A helical surface that mixes hydrophobic side chains with acids and bases poses a double problem: a binder must cover the nonpolar patch while giving the surrounding charges suitable partners. The target here was a DUF2188 domain-containing protein from Paenibacillus, and the binder was a 77-residue minibinder. All structures and binding effects below were inferred by computation, not observed.

Target sequence: MPWTKNDYPPSMKNLPERVRNKAVEIANALLDDGYEEGRAIAIATAKAEEWEENHPDHRSGGKSGTERRASSSPSSPLHVVPDGDGWAVKAEGEDKPRYEADTKSDAVKKADELASDANTRAVIHRKDGTVQNSHNYS

Starting binder: MSERLKKLLKRAAKRADLNGADSVEQIAKIIGKAYKNEFKENGKPDKDDIFEMSWYLSEKYGDDFIYYRKALKKALQ

Structure prediction before any mutation:
């Protein structure tokens, strides 16, 4: 029986909501693959906690001030796209980049920060413009 | 995850990088082929291995593990 954000195992009740939602996703996938319920819950909980540690949420990372606040119309995805010799972070539908960087790594870091603040996604492009992957902060 | 699978994943991911694989489908195809070749004496893919591979690829390349899980299951049919 699939779990939801509103109907989850009691052992997950004290997890932060972001971690619990991830644990539910993992547990459901494991149950669908035939794992026993207790094992699925244990694996899912451990993996969700590991995932949270490795994927920073929208906490401020130490820089603040001049960044535009995420809009109250919150959820335009942010795109990391090639821009001349470097990379740019642009909100979907905007012409002007919100951030420019010399390296893809720096642009991705900034896009993750902005997407986390806006509860949206950072969509990562290849040099040819096609989508490579995305990081979901919604 | 077993040491055998861990070594396979490191080797196959390096191959994916060298081949320029950039999509969930392209990466899963290379990893799935390598898994089938390495574990062909076992017959059917192990569900623990599918989960561990999907998690590894998600952590290494991005995208939710669910997408790698789907793509790996398809590649391993």
């Amino acid at each position: 029986m699939p779990w939801t954000k509103n109907d989850y195992p009691p052992s997950m009740k004290n997890l932060p909501e972001r971690v619990r939602n991830k644990a539910v996703e993992i547990a459901n996938a494991l149950l669908d693959d035939g794992y026993e319920e207790g094992r699925a819950i244990a694996i899912a909980t451990a993996k969700a906690e590991e995932w949270e540690e490795n994927h920073p949420d929208h906490r401020s990372g130490g820089k603040s001030g001049t960044e535009r606040r995420a809009s109250s119309s919150p959820s335009s995805p942010l795109h990391v796209v090639p821009d001349g010799d470097g990379w740019a972070v642009k909100a979907e539908g905007e012409d002007k980049p919100r951030y420019e960087a010399d390296t893809k790594s720096d642009a991705v870091k900034k896009a993750d920060e902005l997407a986390s603040d806006a509860n949206t996604r950072a969509v990562i492009h290849r040099k040819d413009g096609t989508v490579q992957n995305s990081h979901n902060y919604s | 995850m077993s040491e055998r699978l861990k070594k396979l994943l490191k080797r196959a991911a390096k191959r994916a990088d060298l081949n320029g694989a950039d999509s969930v489908e392209q990466i899963a195809k290379i990893i799935g082929k390598a898994y089938k070749n390495e574990f062909k004496e076992n017959g059917k893919p192990d569900k623990d291995d599918i989960f561990e591979m999907s998690w590894y690829l998600s952590e290494k390349y991005g995208d939710d593990f669910i997408y790698y899980r789907k793509a790996l299951k398809k590649a391993l049919q």

Initially, binder F51, W55 and F65 covered a patch including target I26, A29, L30 and I43, while binder D48, D64, R69 and K73 formed salt bridges around it. Each mutant was compared with the baseline, the best design up to that point. All edits were in the binder.

## Mutant 1: positions 47 and 61

With K to L at position 47 and Y to R at position 61, predicted affinity fell. In helix 3, L47 kept the lysine's backbone hydrogen bond and packing with target Y35 and added contact with target D33. R61 only grazed the target, where tyrosine had made no steady contact. These changes did not explain the decline.

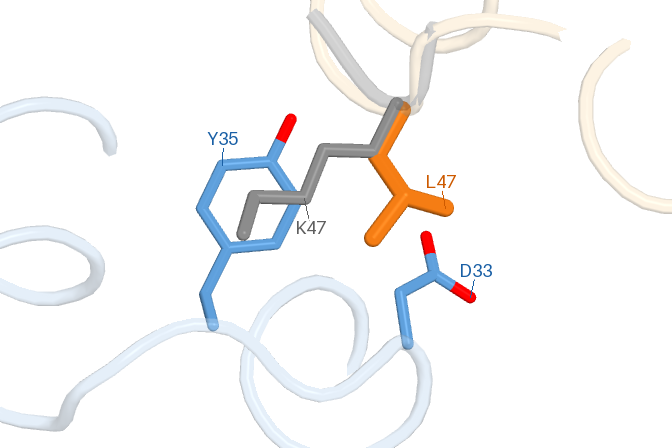
K to L at position 47 near target D33 and Y35, with the old side chain gray, the new one orange and target residues blue. In every panel, a dashed line is a polar contact in that particular model; the text follows the consensus of the predictions, so the two can differ.

## Mutant 2: positions 22 and 65

D to E at position 22 with F to L at position 65 lowered predicted affinity sharply. No reliable pose emerged. Loop residue D22 had paired with target R126, and F65 in helix 4 had covered target E25, I26 and A29. Either the longer acid or the missing ring could have been responsible.

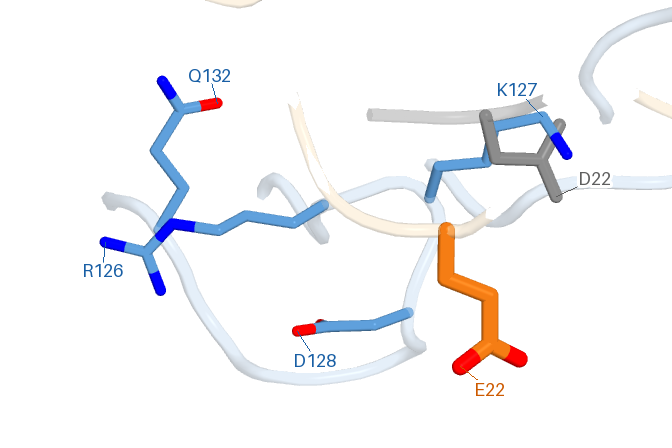
D to E at position 22, with target R126, K127 and D128.

## Mutant 3: positions 51 and 69

F to P at position 51 and R to T at position 69 were together predicted to be very harmful. The binder could not be placed with confidence. Proline probably disturbed helix 3 while removing a ring from the hydrophobic patch, and threonine could not replace arginine's salt bridges to target D32 and D33.

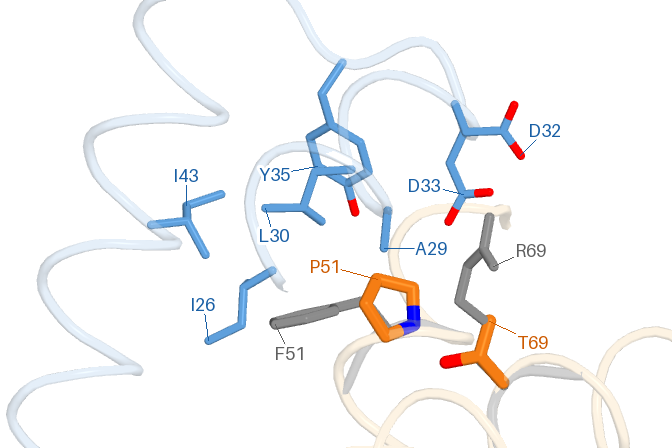
F to P at position 51 and R to T at position 69, overlaid on the earlier pose near target I26, L30, D32 and D33.

## Mutant 4: positions 59 and 65

After E to D at position 59 and F to M at position 65, computed binding went down steeply. The pose became uncertain. E59 had only brushed target W51, N54 and H55, making the loss of the well-packed F65 ring the likelier cause.

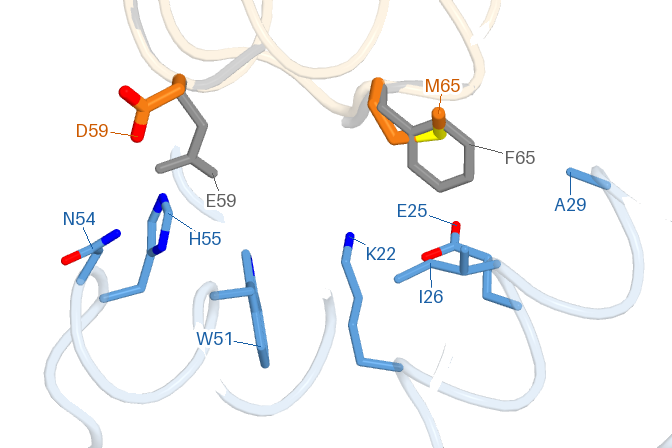
E to D at position 59 and F to M at position 65, overlaid on the earlier pose near target I26, A29 and H55.

## Mutant 5: positions 47 and 65

Combining K to E at position 47 with F to M at position 65 gave much lower predicted affinity. Again there was no dependable pose. The shared methionine strengthened suspicion of position 65, although reversing a charge beside target Y35 might also have mattered.

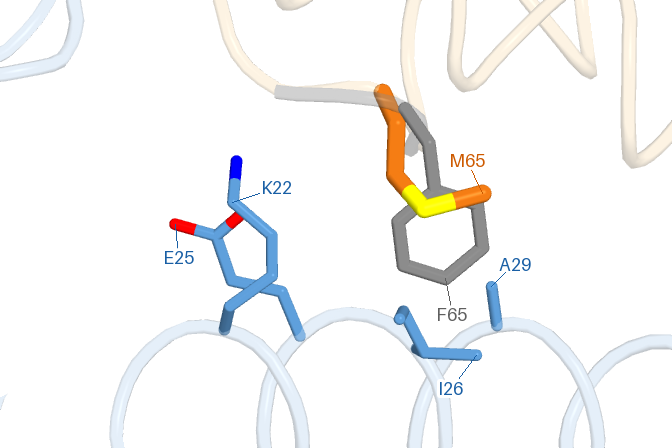
F to M at position 65, with target E25, I26 and A29.

## Mutant 6: position 47

K to L at position 47, alone, made the modelled interface deteriorate. Leucine retained the contacts with target Y35 and reached target D33, but the pose shifted. A positive side chain may have suited this acidic edge better.

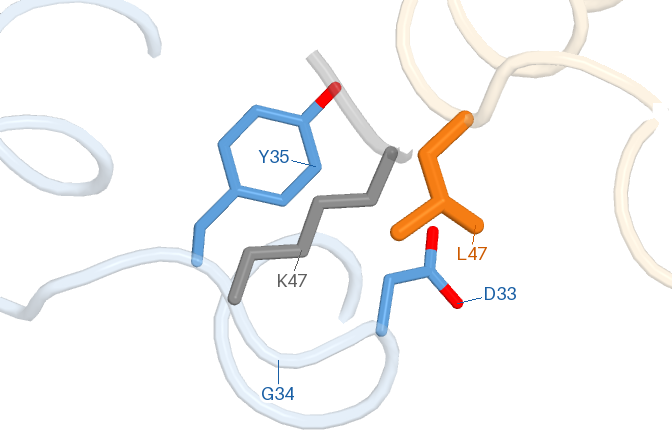
K to L at position 47, with target D33, G34 and Y35.

## Mutant 7: positions 63 and 73

Predicted affinity was lower with D to N at position 63 and K to V at position 73. Loop position 63 remained peripheral. In helix 4, valine lost the lysine's salt bridge to target D33, and binder R69 lost its bonds to target A29 and D32, suggesting a loosened charged rim.

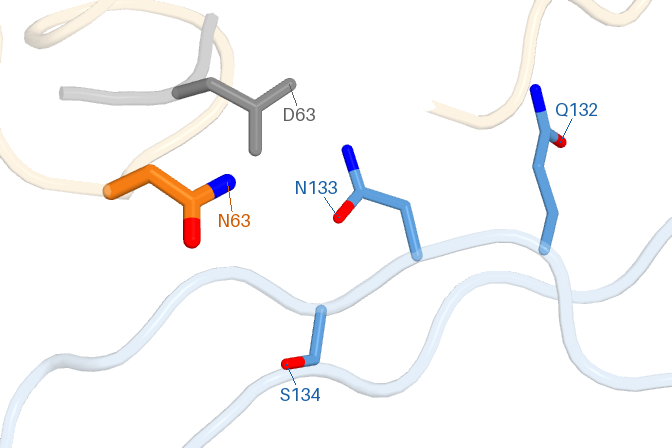
D to N at position 63, with target Q132, N133 and S134.

## Mutant 8: positions 46 and 65

With D to E at position 46 and F to W at position 65, the modelled interface improved. Both edits entered the baseline. Neither acid at loop position 46 contacted the target steadily. W65 kept the packing on target I26 and A29 and added a hydrogen bond to target E25. Tryptophan, a broad ring with a hydrogen-bond donor, plausibly suited this boundary, though it was not tested alone.

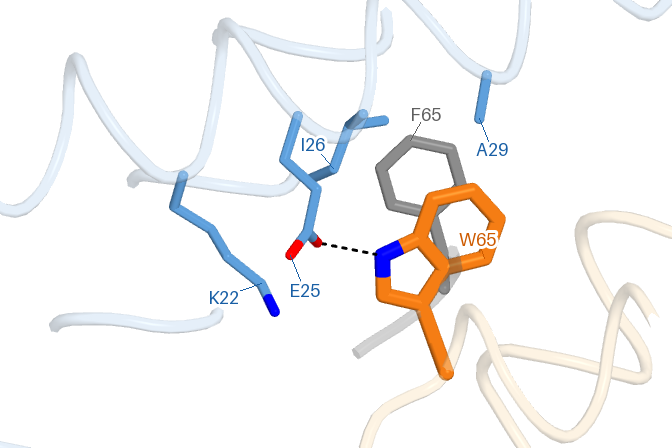
F to W at position 65, with target E25, I26 and A29.

## Mutant 9: positions 51 and 64

F to Y at position 51 with D to Y at position 64 sent computed binding far down. No convincing arrangement was found. The pair added a hydroxyl to the ring facing the hydrophobic patch and removed the acid that had paired with target K22.

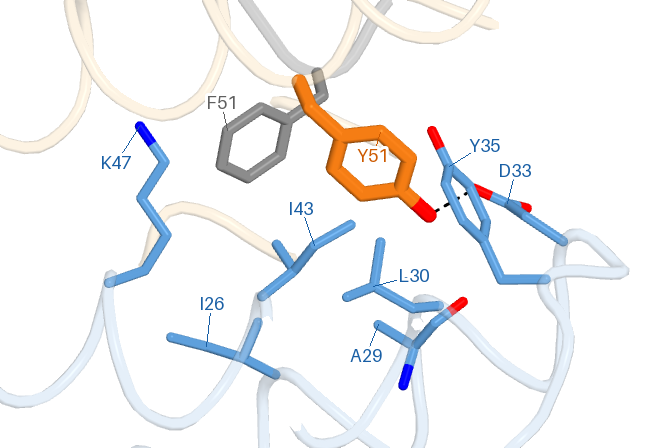
F to Y at position 51, with target I26, L30, I43 and K47.

## Mutant 10: position 64

For D to K at position 64, predicted affinity fell markedly. The salt bridge to target K22 vanished, the pose moved, and the new lysine merely skimmed target D85 and D102. Pairing with K22 apparently outweighed the aspartate's unfavorable closeness to target E25.

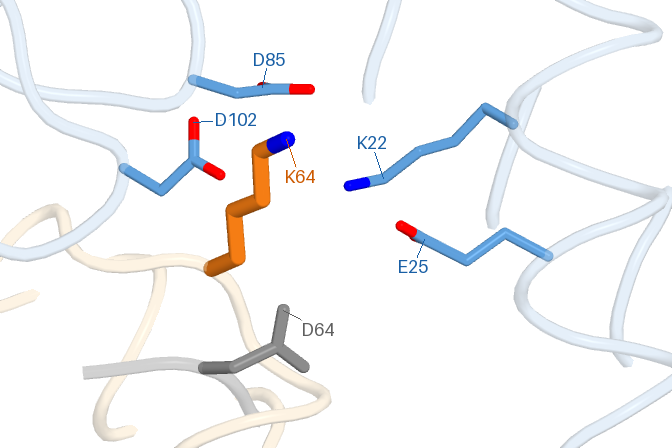
D to K at position 64, with target K22, E25, D85 and D102.

## Mutant 11: position 51

F to W at position 51 was predicted to be strongly harmful. Tryptophan met the same target residues, I26, L30, I43 and K47, while binder E59 lost a hydrogen bond to target H55. The contacts hardly explained so large a drop, but the bigger ring may have fitted poorly.

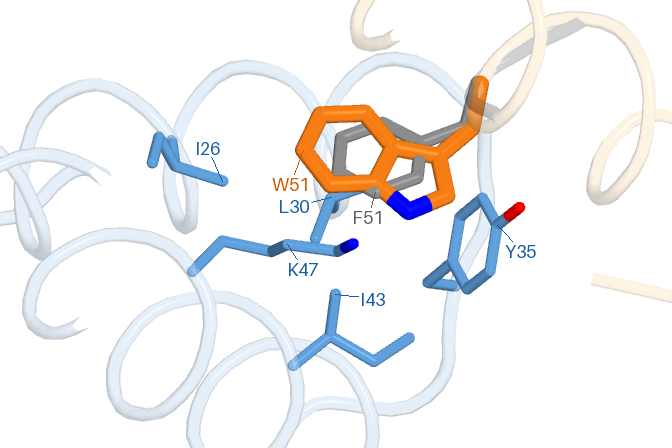
F to W at position 51, with target I26, L30, I43 and K47.

## Mutant 12: positions 51 and 69

Under F to E at position 51 and R to Q at position 69, the modelled interface deteriorated severely. Its geometry was left in doubt. Burying an acid against the hydrophobic patch would be costly, and neutral glutamine could not keep the salt bridge to target D33.

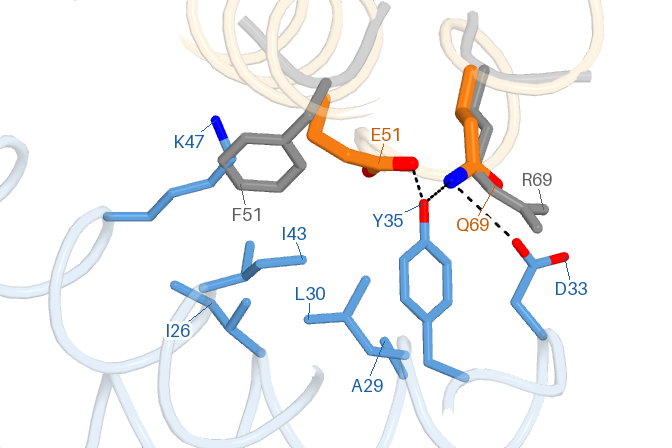
F to E at position 51 and R to Q at position 69, with target I26, L30, D33 and I43.

## Mutant 13: positions 51 and 60

Predicted affinity was far lower after F to H at position 51 and K to E at position 60. In a shifted pose, the smaller, more polar histidine packed only on target L30. In helix 3, K60 had bonded to target D85, W87 and D102; glutamate lost those links, possibly repelled by the acids.

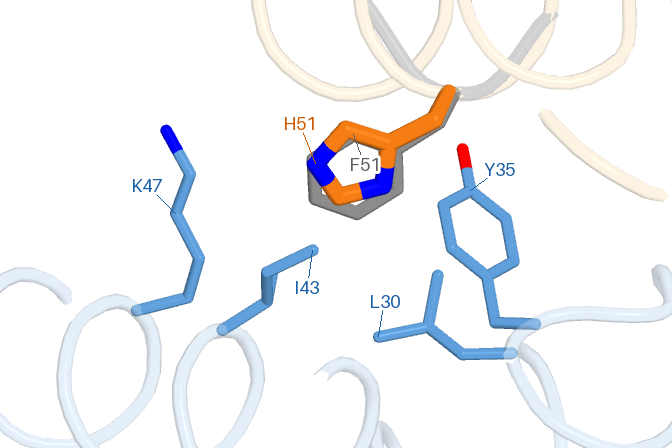
F to H at position 51, with target L30, I43 and K47.

## Mutant 14: position 22

D to V at position 22 raised predicted affinity. It became part of the baseline. The aspartate had by then been lying against target D128, whereas valine packed on both K127 and D128. It probably helped by removing a like charge and covering the lysine's hydrocarbon stem.

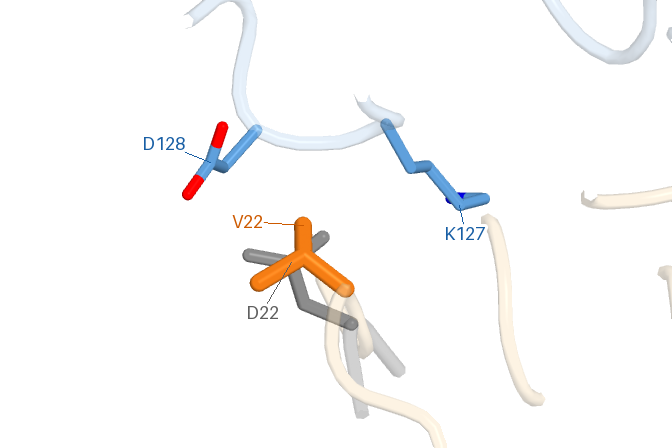
D to V at position 22, with target K127 and D128.

## Mutant 15: positions 63 and 73

D to A at position 63 and K to M at position 73 brought computed binding down heavily. Alanine lost a marginal contact, and methionine gave up the salt bridge to target D33. The pose also changed, separating binder D17, A21 and V22 from target K127.

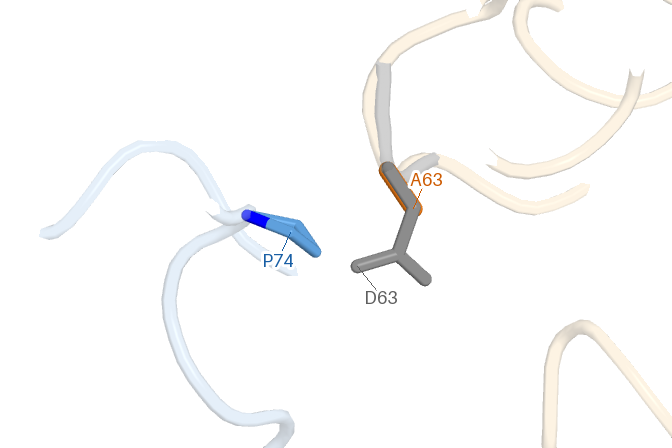
D to A at position 63, with target P74.

## Mutant 16: positions 17 and 51

D to E at position 17 with F to Y at position 51 was predicted to be harmful. E17 in helix 1 kept its contacts with target D85 and K127, and Y51 preserved the ring's packing. Hydrogen bonds from binder A21 to target K127 and binder W55 to target E50 disappeared, perhaps reflecting subtle crowding.

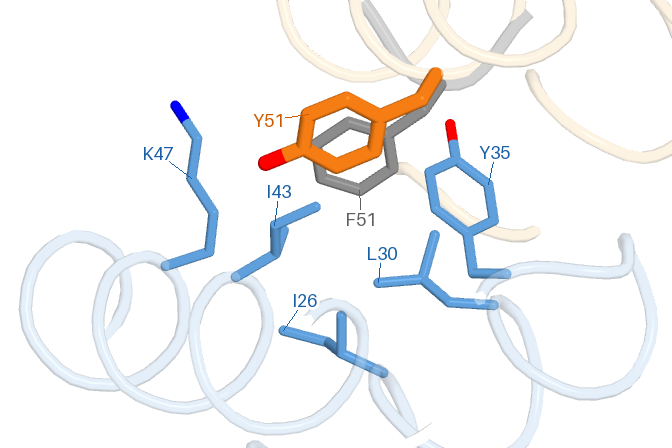
F to Y at position 51, with target L30, I43 and K47.

## Mutant 17: positions 21 and 62

Following A to Q at position 21 and G to Y at position 62, predicted affinity fell. Where glycine had scarcely reached the target, Y62 packed widely, including on target H55, K104 and V108. However, Q21 lost alanine's backbone hydrogen bond to target K127, and binder W55 and E59 lost bonds too. Added contact evidently did not compensate.

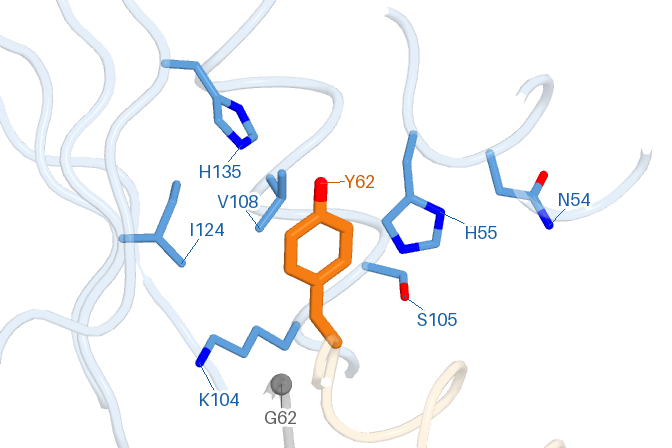
G to Y at position 62, with target H55, K104, S105 and V108.

## Mutant 18: positions 47 and 60

Computed binding went down with K to I at position 47 and K to Y at position 60. I47 held target Y35 but lost G34. As the binder repositioned, Y60 traded the lysine's network around target D85 and D102 for R126 and K127, apparently a poorer arrangement.

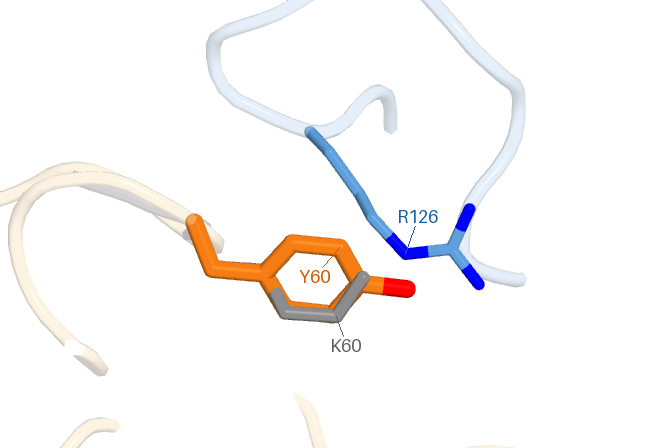
K to Y at position 60, with target R126.

## Mutant 19: positions 17 and 27

D to S at position 17 and I to F at position 27 made the modelled interface improve. Both were kept. Serine gave up a salt bridge to target K127 but hydrogen-bonded to both K127 and D85, removing an acid from beside another acid. In helix 2, F27 packed on K127, which isoleucine had only grazed. Binder K14 and L18 also settled against target D85. Either edit could have driven the gain.

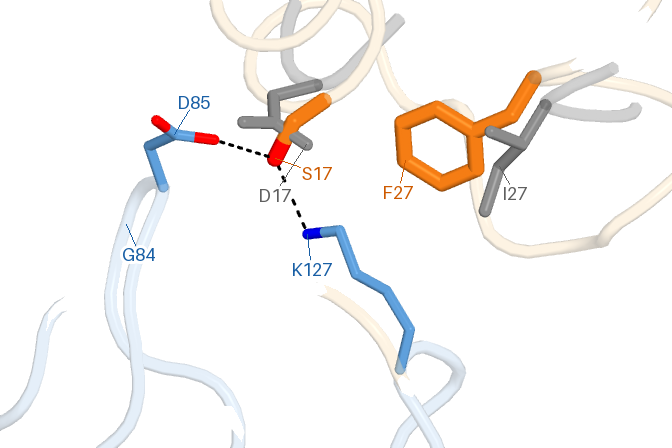
D to S at position 17 and I to F at position 27, with target G84, D85 and K127.

## What the target asks of a binder

Mutant 19 was the best overall, carrying S17, V22, F27, E46 and W65. Its pose was confident and its predicted affinity far higher than at the start.

Final binder: MSERLKKLLKRAAKRASLNGAVSVEQFAKIIGKAYKNEFKENGKPEKDDIFEMSWYLSEKYGDDWIYYRKALKKALQ

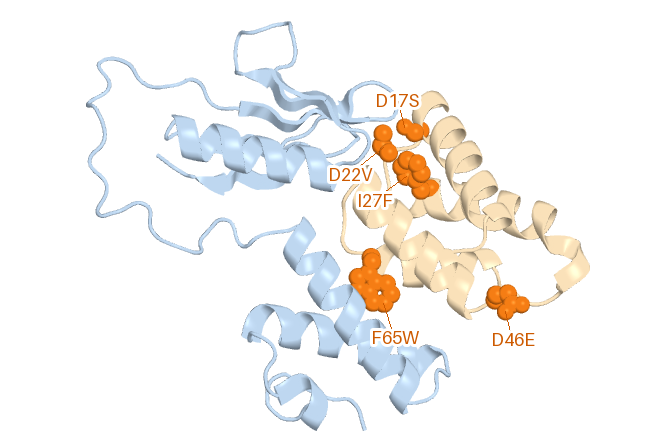
The final complex, with the target pale blue, the binder pale orange and side chains that differ from the start as orange spheres.

The predictions favored an aromatic core: binder F51 on target I26, L30 and I43, the unedited W55 beside it, and W65 packing on I26 and A29 while bonding to E25. Around it, they favored matched charges, with binder D64 facing target K22, K60 facing D85 and D102, and R69 and K73 facing the D32 and D33 rim. Binder K47 and the unedited D48 held target Y35. Near target K127, they favored neutral binder residues: a small hydroxyl at 17 and hydrophobic side chains at 22 and 27.

The predictions disfavored every tested replacement of binder F51, leucine or methionine at 65, and loss of the charges at 47, 60, 64, 69 and 73. These warnings were firmest at positions 47, 51 and 64, where single edits isolated the effect.